Target, the HTH HARE-type domain-containing protein from Planctomycetota: MKTTKKNTKKQTSKKQTAKKPQAAKNVPAEPAKKMSGLDAAAKVLAEAGEPMNAKAIVETALAKGYWATGGKTPQGTLHAAMSREIVAKQDKSRFRKAARGMFELNR

Starting design, an 82-residue minibinder: SNYPSPSEIERIIREIFDKYGGSEAALADIYMELFDRLEDAFASKRQRRIIKRILRRVGRERGGEAEKLVARLVEMIDDFPQ

The target site centres on a helical stretch from Q75 to V87, preceded by the loop residues K72 and T73. It also includes helical A54, strand residues K97 and F103, and loop residues R100 and G101. All structures and outcomes are computed rather than measured, with each mutation judged by how a structure prediction model rates the interface. Mutations always refer to the binder. The starting design, which the model cannot place reliably on the target, is the first running best.

## Candidate 1: I12->V

I12->V shortens a hydrophobic side chain in helix 1, with no known target contacts. The predicted outcome is essentially no change in affinity. Placement remains uncertain, and the starting design is retained.

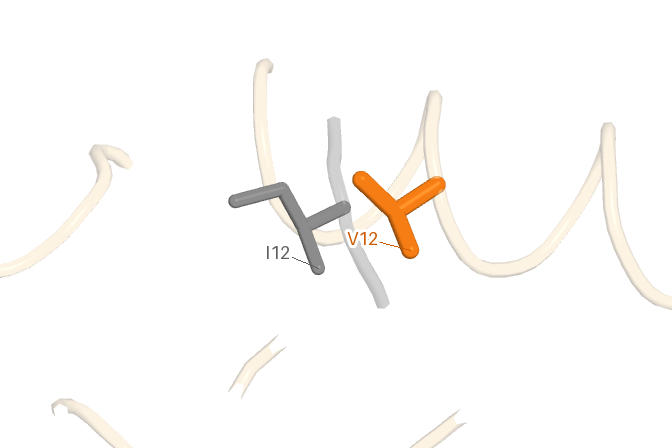
Close-up of I12->V with the old side chain gray and the new one orange; target residues, blue in these close-ups, are too distant to appear here. Each close-up shows one of several predicted models, with close polar atoms joined by dashes; the text counts only contacts that most of the models share.

## Candidate 2: Y31->H

Y31->H puts a smaller, more polar ring in helix 2, where the tyrosine's partners are undefined. Predicted binding deteriorates, and the mutation is dropped. Neither design docks convincingly, so contacts cannot explain the difference.

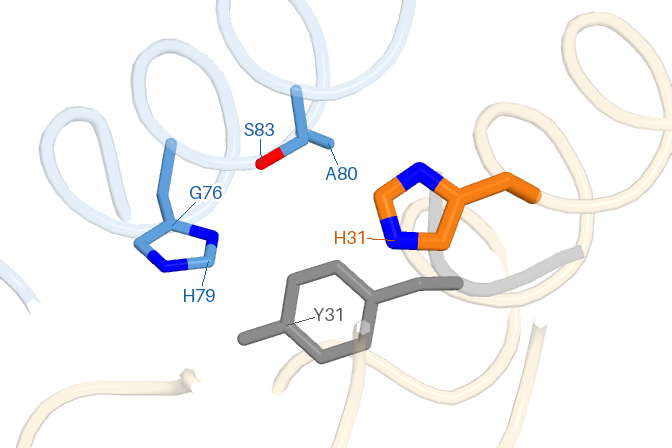
Y31->H with target G76, H79, A80 and S83.

## Candidate 3: F35->M + A43->H

In helix 2, F35->M + A43->H trades an aromatic ring for a flexible chain and a methyl group for a ring. Neither original residue has assignable contacts. Benchmarked against the running best, the variant ranks lower for predicted binding and is discarded. Its position is still unresolved, and the two effects cannot be separated.

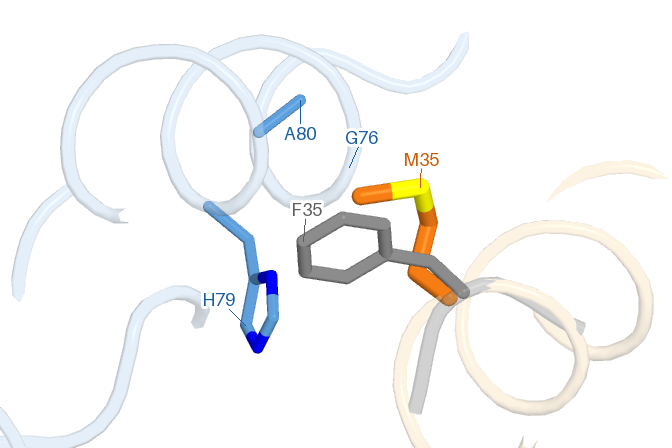
F35->M with target G76, H79 and A80, the old binder laid onto the new pose.

## Candidate 4: F35->R

F35->R replaces the same phenylalanine with a positively charged residue. Grafting it onto the running best is predicted to loosen the grip on the target, so F35 stays. No reliable complex emerges, although a cation may be a poor match for this lysine- and arginine-rich target.

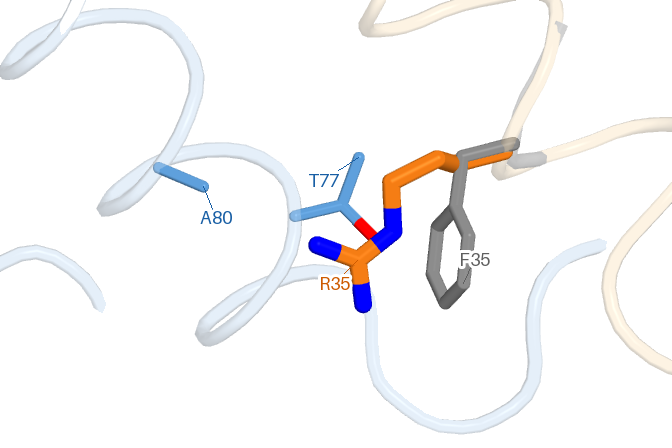
F35->R with target T77 and A80, the old binder laid onto the new pose.

## Candidate 5: A28->G

A28->G removes a methyl group from helix 2, again with no established partners. The prediction is a large gain of affinity, and this becomes the running best.

The binder now adopts a well-defined pose, with G28 grazing target R84 and V87. Glycine usually destabilizes a helix, but here the absence of a side chain probably lets the binder and target helices approach closely enough for neighbouring residues to engage.

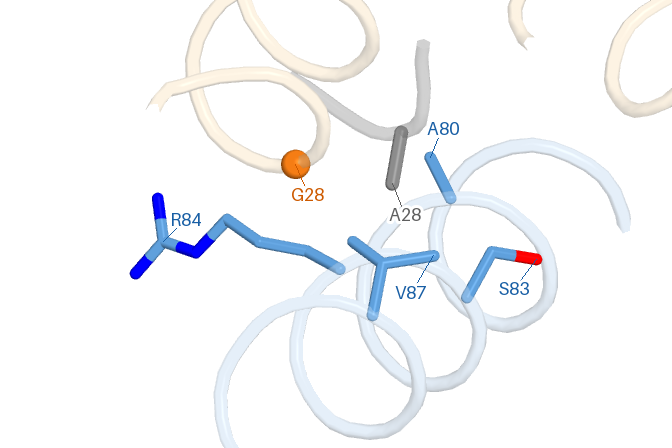
A28->G with target A80, S83, R84 and V87.

## Candidate 6: Y31->K + R72->S

This candidate combines Y31->K + R72->S. Y31 hydrogen-bonds to target H79 and lies against target H79, A80 and S83, while binder R72, in helix 4, only brushes target V87. Binding is predicted to deteriorate sharply, and neither mutation is kept.

The pose shifts, leaving K31 in slight contact with target T77 and S72 without a consistent partner. Loss of the well-connected tyrosine is the likelier cause, though the pair does not isolate it.

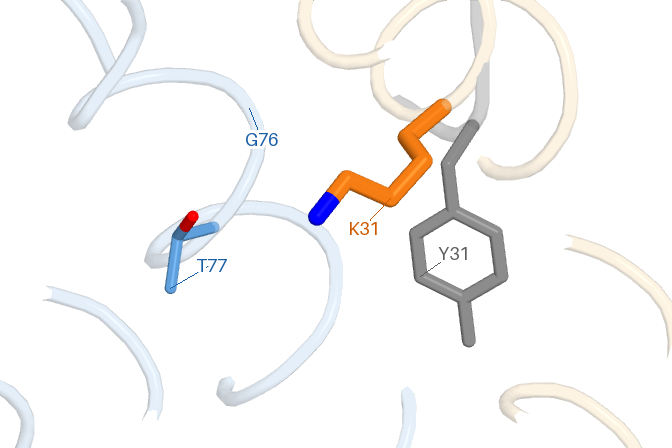
Y31->K with target G76 and T77, the old binder laid onto the new pose.

## Candidate 7: D29->E + M32->K

D29->E + M32->K alters two helix 2 residues. D29 forms a salt bridge with target R84, and M32 rests against target A80 and R84. Compared with the running best, the variant ranks higher for predicted binding, and both mutations are carried forward.

E29 keeps the salt bridge. K32 keeps the methionine's contacts, presumably through its hydrocarbon stem, despite bringing a positive charge near target R84. Binder P81 also gains contact with target A54. This comparison alone cannot apportion the credit.

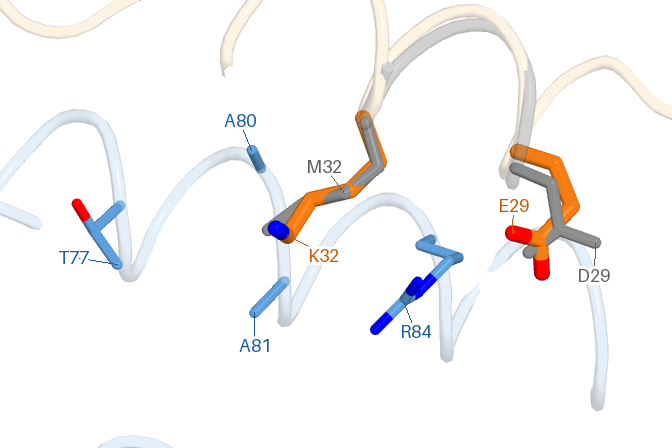
D29->E + M32->K with target T77, A80, A81 and R84.

## Candidate 8: D40->R + P81->A

D40->R + P81->A reverses a charge in helix 2 and removes a proline from the C-terminal loop. D40 forms a salt bridge with target K72, and P81 nestles against target A54, Q75 and H79. Grafting the pair onto the running best is predicted to weaken its grip greatly, so it is rejected.

Neither new residue holds a lasting contact. Binder Q82 reaches target R100, but binder D78 and D79 lose backbone hydrogen bonds to target R100 and H79, and Y31 leaves target S83. Charge repulsion and loss of the rigid proline ring may both contribute.

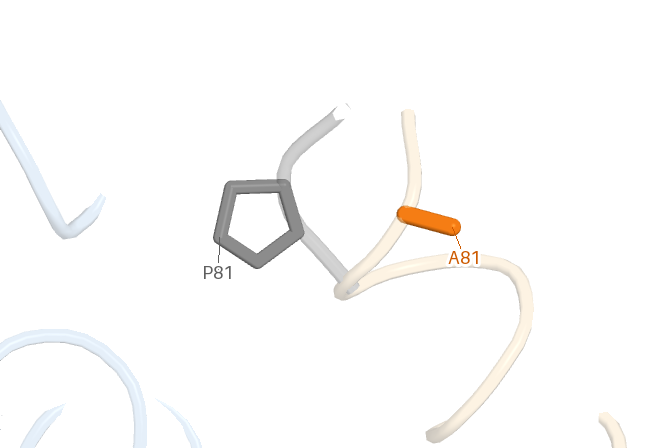
P81->A, the old binder laid onto the new pose, with no target residue near enough to draw.

## Candidate 9: D79->E + F80->K

D79->E + F80->K changes the end of helix 4 and the following loop. D79 hydrogen-bonds to target H79, including through the backbone, and to the backbone of target G101, and it forms a salt bridge with target K97. F80 covers target G76. The predicted outcome is a large loss of affinity, and the running best stands.

The model no longer settles on a pose. Glutamate may be too long for the aspartate's polar network, and lysine offers no flat face to the glycine; either could be responsible.

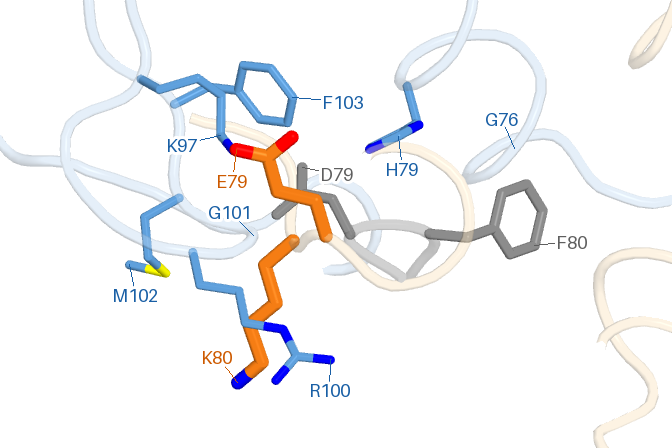
D79->E + F80->K laid onto the earlier design's pose, with target G76, H79, K97, R100, G101 and F103.

## Candidate 10: F35->L + Q82->M

The mutations here are F35->L + Q82->M. F35 spans target G76, T77 and A80, whereas the terminal Q82 has no regular partner. Modelled binding deteriorates markedly, and both are dropped.

Docking becomes uncertain. The small target residues plausibly need a broad aromatic ring to cover them, consistent with the earlier methionine and arginine variants, but an effect of M82 is not excluded.

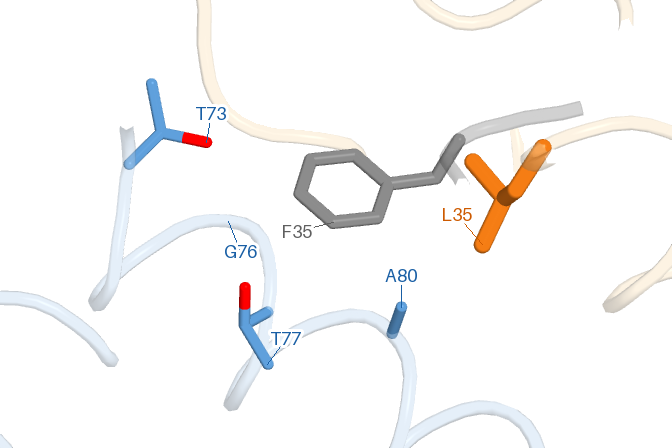
F35->L with target T73, G76, T77 and A80.

## Candidate 11: E29->M + E39->K

E29->M + E39->K removes two acids from helix 2. E29 pairs with target R84, and E39 hydrogen-bonds to both the side chain and backbone of target T73. Against the running best, the variant ranks far lower for predicted binding and is set aside.

M29 only skims target R84, and K39 only skims target T73 and T77. Binder M76 gains target V87, but Y31 loses target H79 and K32 loses target A80. Lysine cannot accept hydrogen bonds as glutamate does, which may loosen the whole helix, although M29 could share the blame.

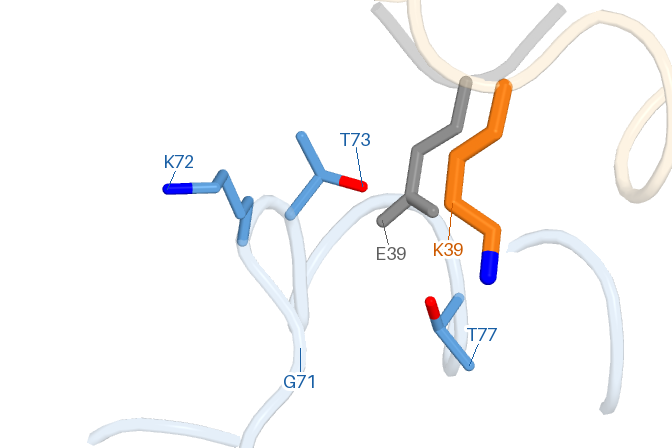
E39->K with target G71, K72, T73 and T77.

## Candidate 12: K32->M

K32->M restores the original methionine where lysine lies along target A80 and R84, close to the arginine's like charge. Grafted onto the running best, it is predicted to loosen the grip substantially, so K32 stays.

M32 retains both contacts and removes the charge conflict. Elsewhere, however, Y31 stops stacking against target H79, E39 loses its bond to the target T73 backbone, and P81 leaves target A54. Local contacts do not explain the preference for lysine, but the reversal points to M32->K as the useful mutation in candidate 7.

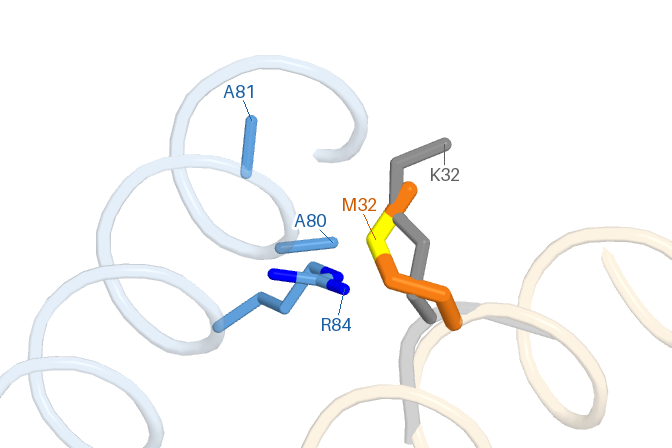
K32->M with target A80, A81 and R84.

## Candidate 13: E39->L

E39->L substitutes a nonpolar side chain for the acid bonded to target T73. A large loss of affinity is predicted, and E39 is retained.

L39 makes only marginal contact with target T73. Binder M76 gains target V87, while Y31 and P81 lose their packing against target H79 and A54, respectively. Together with the lysine variant, this suggests that position 39 needs a hydrogen-bond acceptor.

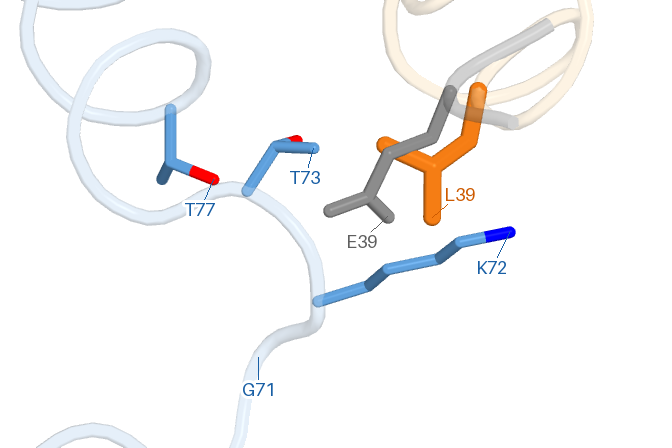
E39->L with target G71, K72, T73 and T77.

## Candidate 14: G28->M

G28->M adds a long side chain where glycine passes close to target R84 and V87. Predicted binding deteriorates severely, and the glycine stays. The defined pose disappears. Since alanine also fails to give one, there is probably no room for a side chain here.

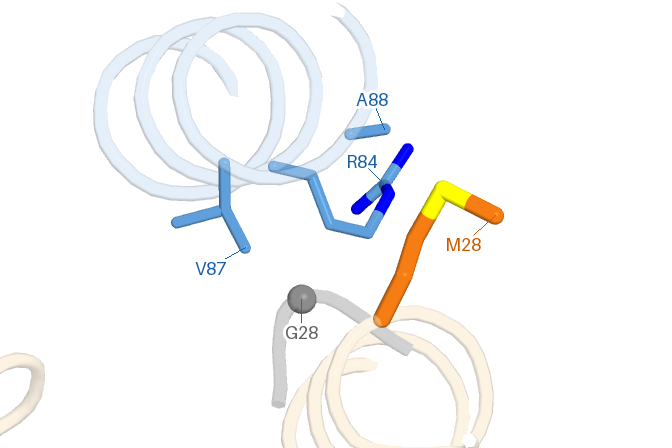
G28->M with target R84, V87 and A88.

## Candidate 15: F80->E

F80->E puts an acid in place of the loop phenylalanine covering target G76. Benchmarked against the running best, it ranks much lower for predicted binding and is rejected. As with the lysine-containing variant, the binder cannot be placed reliably, suggesting that this spot favors a nonpolar face over either charge.

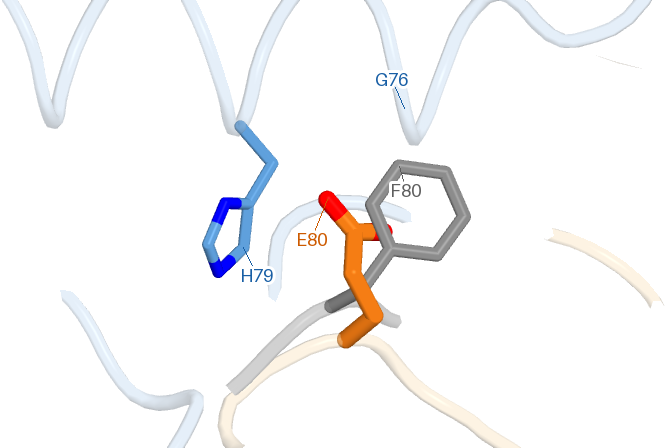
F80->E with target G76 and H79.

## Candidate 16: A43->S + P81->H

A43->S + P81->H changes a helix 2 alanine that brushes target T73 and the proline seated against target A54, Q75 and H79. Grafting both onto the running best is expected to loosen its grip drastically, and neither is kept.

No dependable pose remains. The proline's more extensive contacts make its loss the likelier cause, but neither position is tested alone.

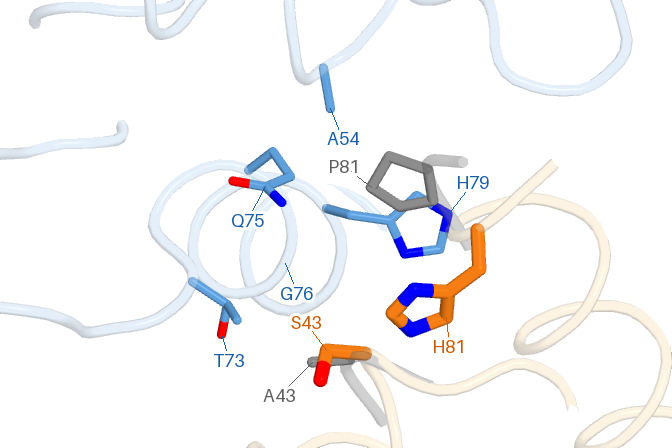
A43->S + P81->H laid onto the earlier design's pose, with target A54, T73, Q75, G76 and H79.

## Candidate 17: Y31->D

Y31->D places a short acid where tyrosine bonds to target H79 and covers target H79, A80 and S83. The predicted outcome is a steep loss of affinity, so Y31 stays.

The binder's placement becomes ambiguous. Histidine, lysine and aspartate all appear in poorer variants, suggesting a need for tyrosine's combination of a large ring and a far-reaching hydroxyl.

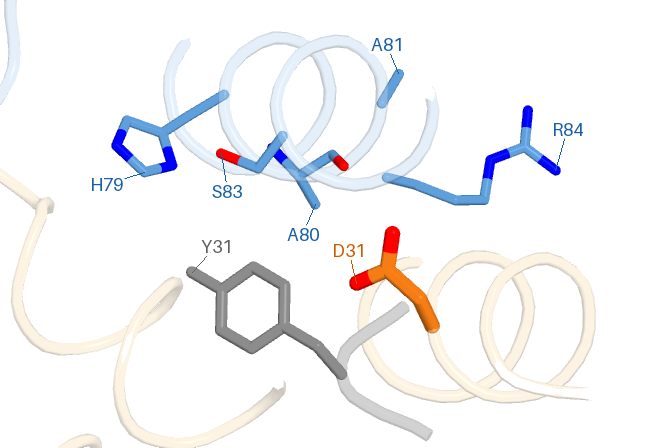
Y31->D with target H79, A80, A81, S83 and R84.

## Candidate 18: E29->D

E29->D returns to the shorter original acid at the position forming a salt bridge with target R84. Predicted binding improves, and this becomes the running best.

D29 now only grazes target R84, while binder M76 gains contact with target V87. The salt bridge thus appears dispensable. The new hydrophobic contact may help, but it also occurs in poorer candidates and cannot fully explain the gain.

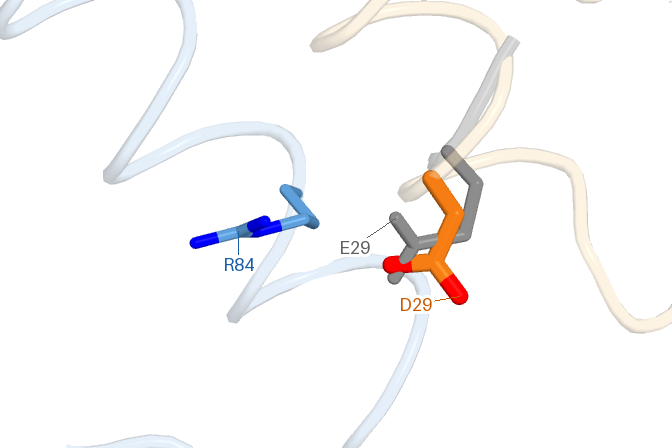
E29->D with target R84.

## Overall best and design guidance

Candidate 18 is the overall best. It differs from the start only by A28->G + M32->K, yet has far better predicted binding and a confidently modelled interface.

Final sequence: SNYPSPSEIERIIREIFDKYGGSEAALGDIYKELFDRLEDAFASKRQRRIIKRILRRVGRERGGEAEKLVARLVEMIDDFPQ

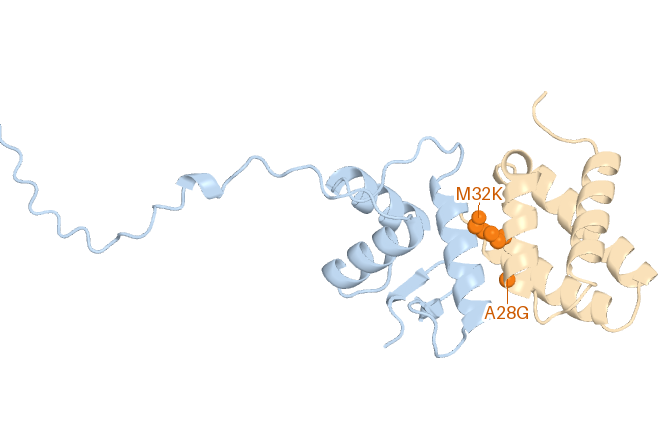
The final complex, with the target pale blue, the binder pale orange and side chains that differ from the start as orange spheres.

The predictions favor a binder whose helix 2 fits closely against the target helix. That calls for glycine at 28, tyrosine at 31 against target H79, A80 and S83, and phenylalanine at 35 over target G76, T77 and A80. Lysine is preferred to methionine at 32, along target A80, A81 and R84, and aspartate to glutamate at 29. Acidic E39 and D40 engage target T73 and K72, while hydrophobic L27 and M76, neither tested by mutation, meet target V87.

The binder's C-terminal segment supplies a second set of contacts. D78 makes a backbone hydrogen bond to target R100, D79 links target H79, K97 and G101, F80 covers target G76, and P81 fits against target A54, Q75 and H79. Support for D40, D79 and P81 comes only from paired mutations and modelled contacts.

The predictions argue against any side chain at 28, replacing the aromatics at 31, 35 or 80, removing the acids at 39 and 40, and disturbing D79 or P81.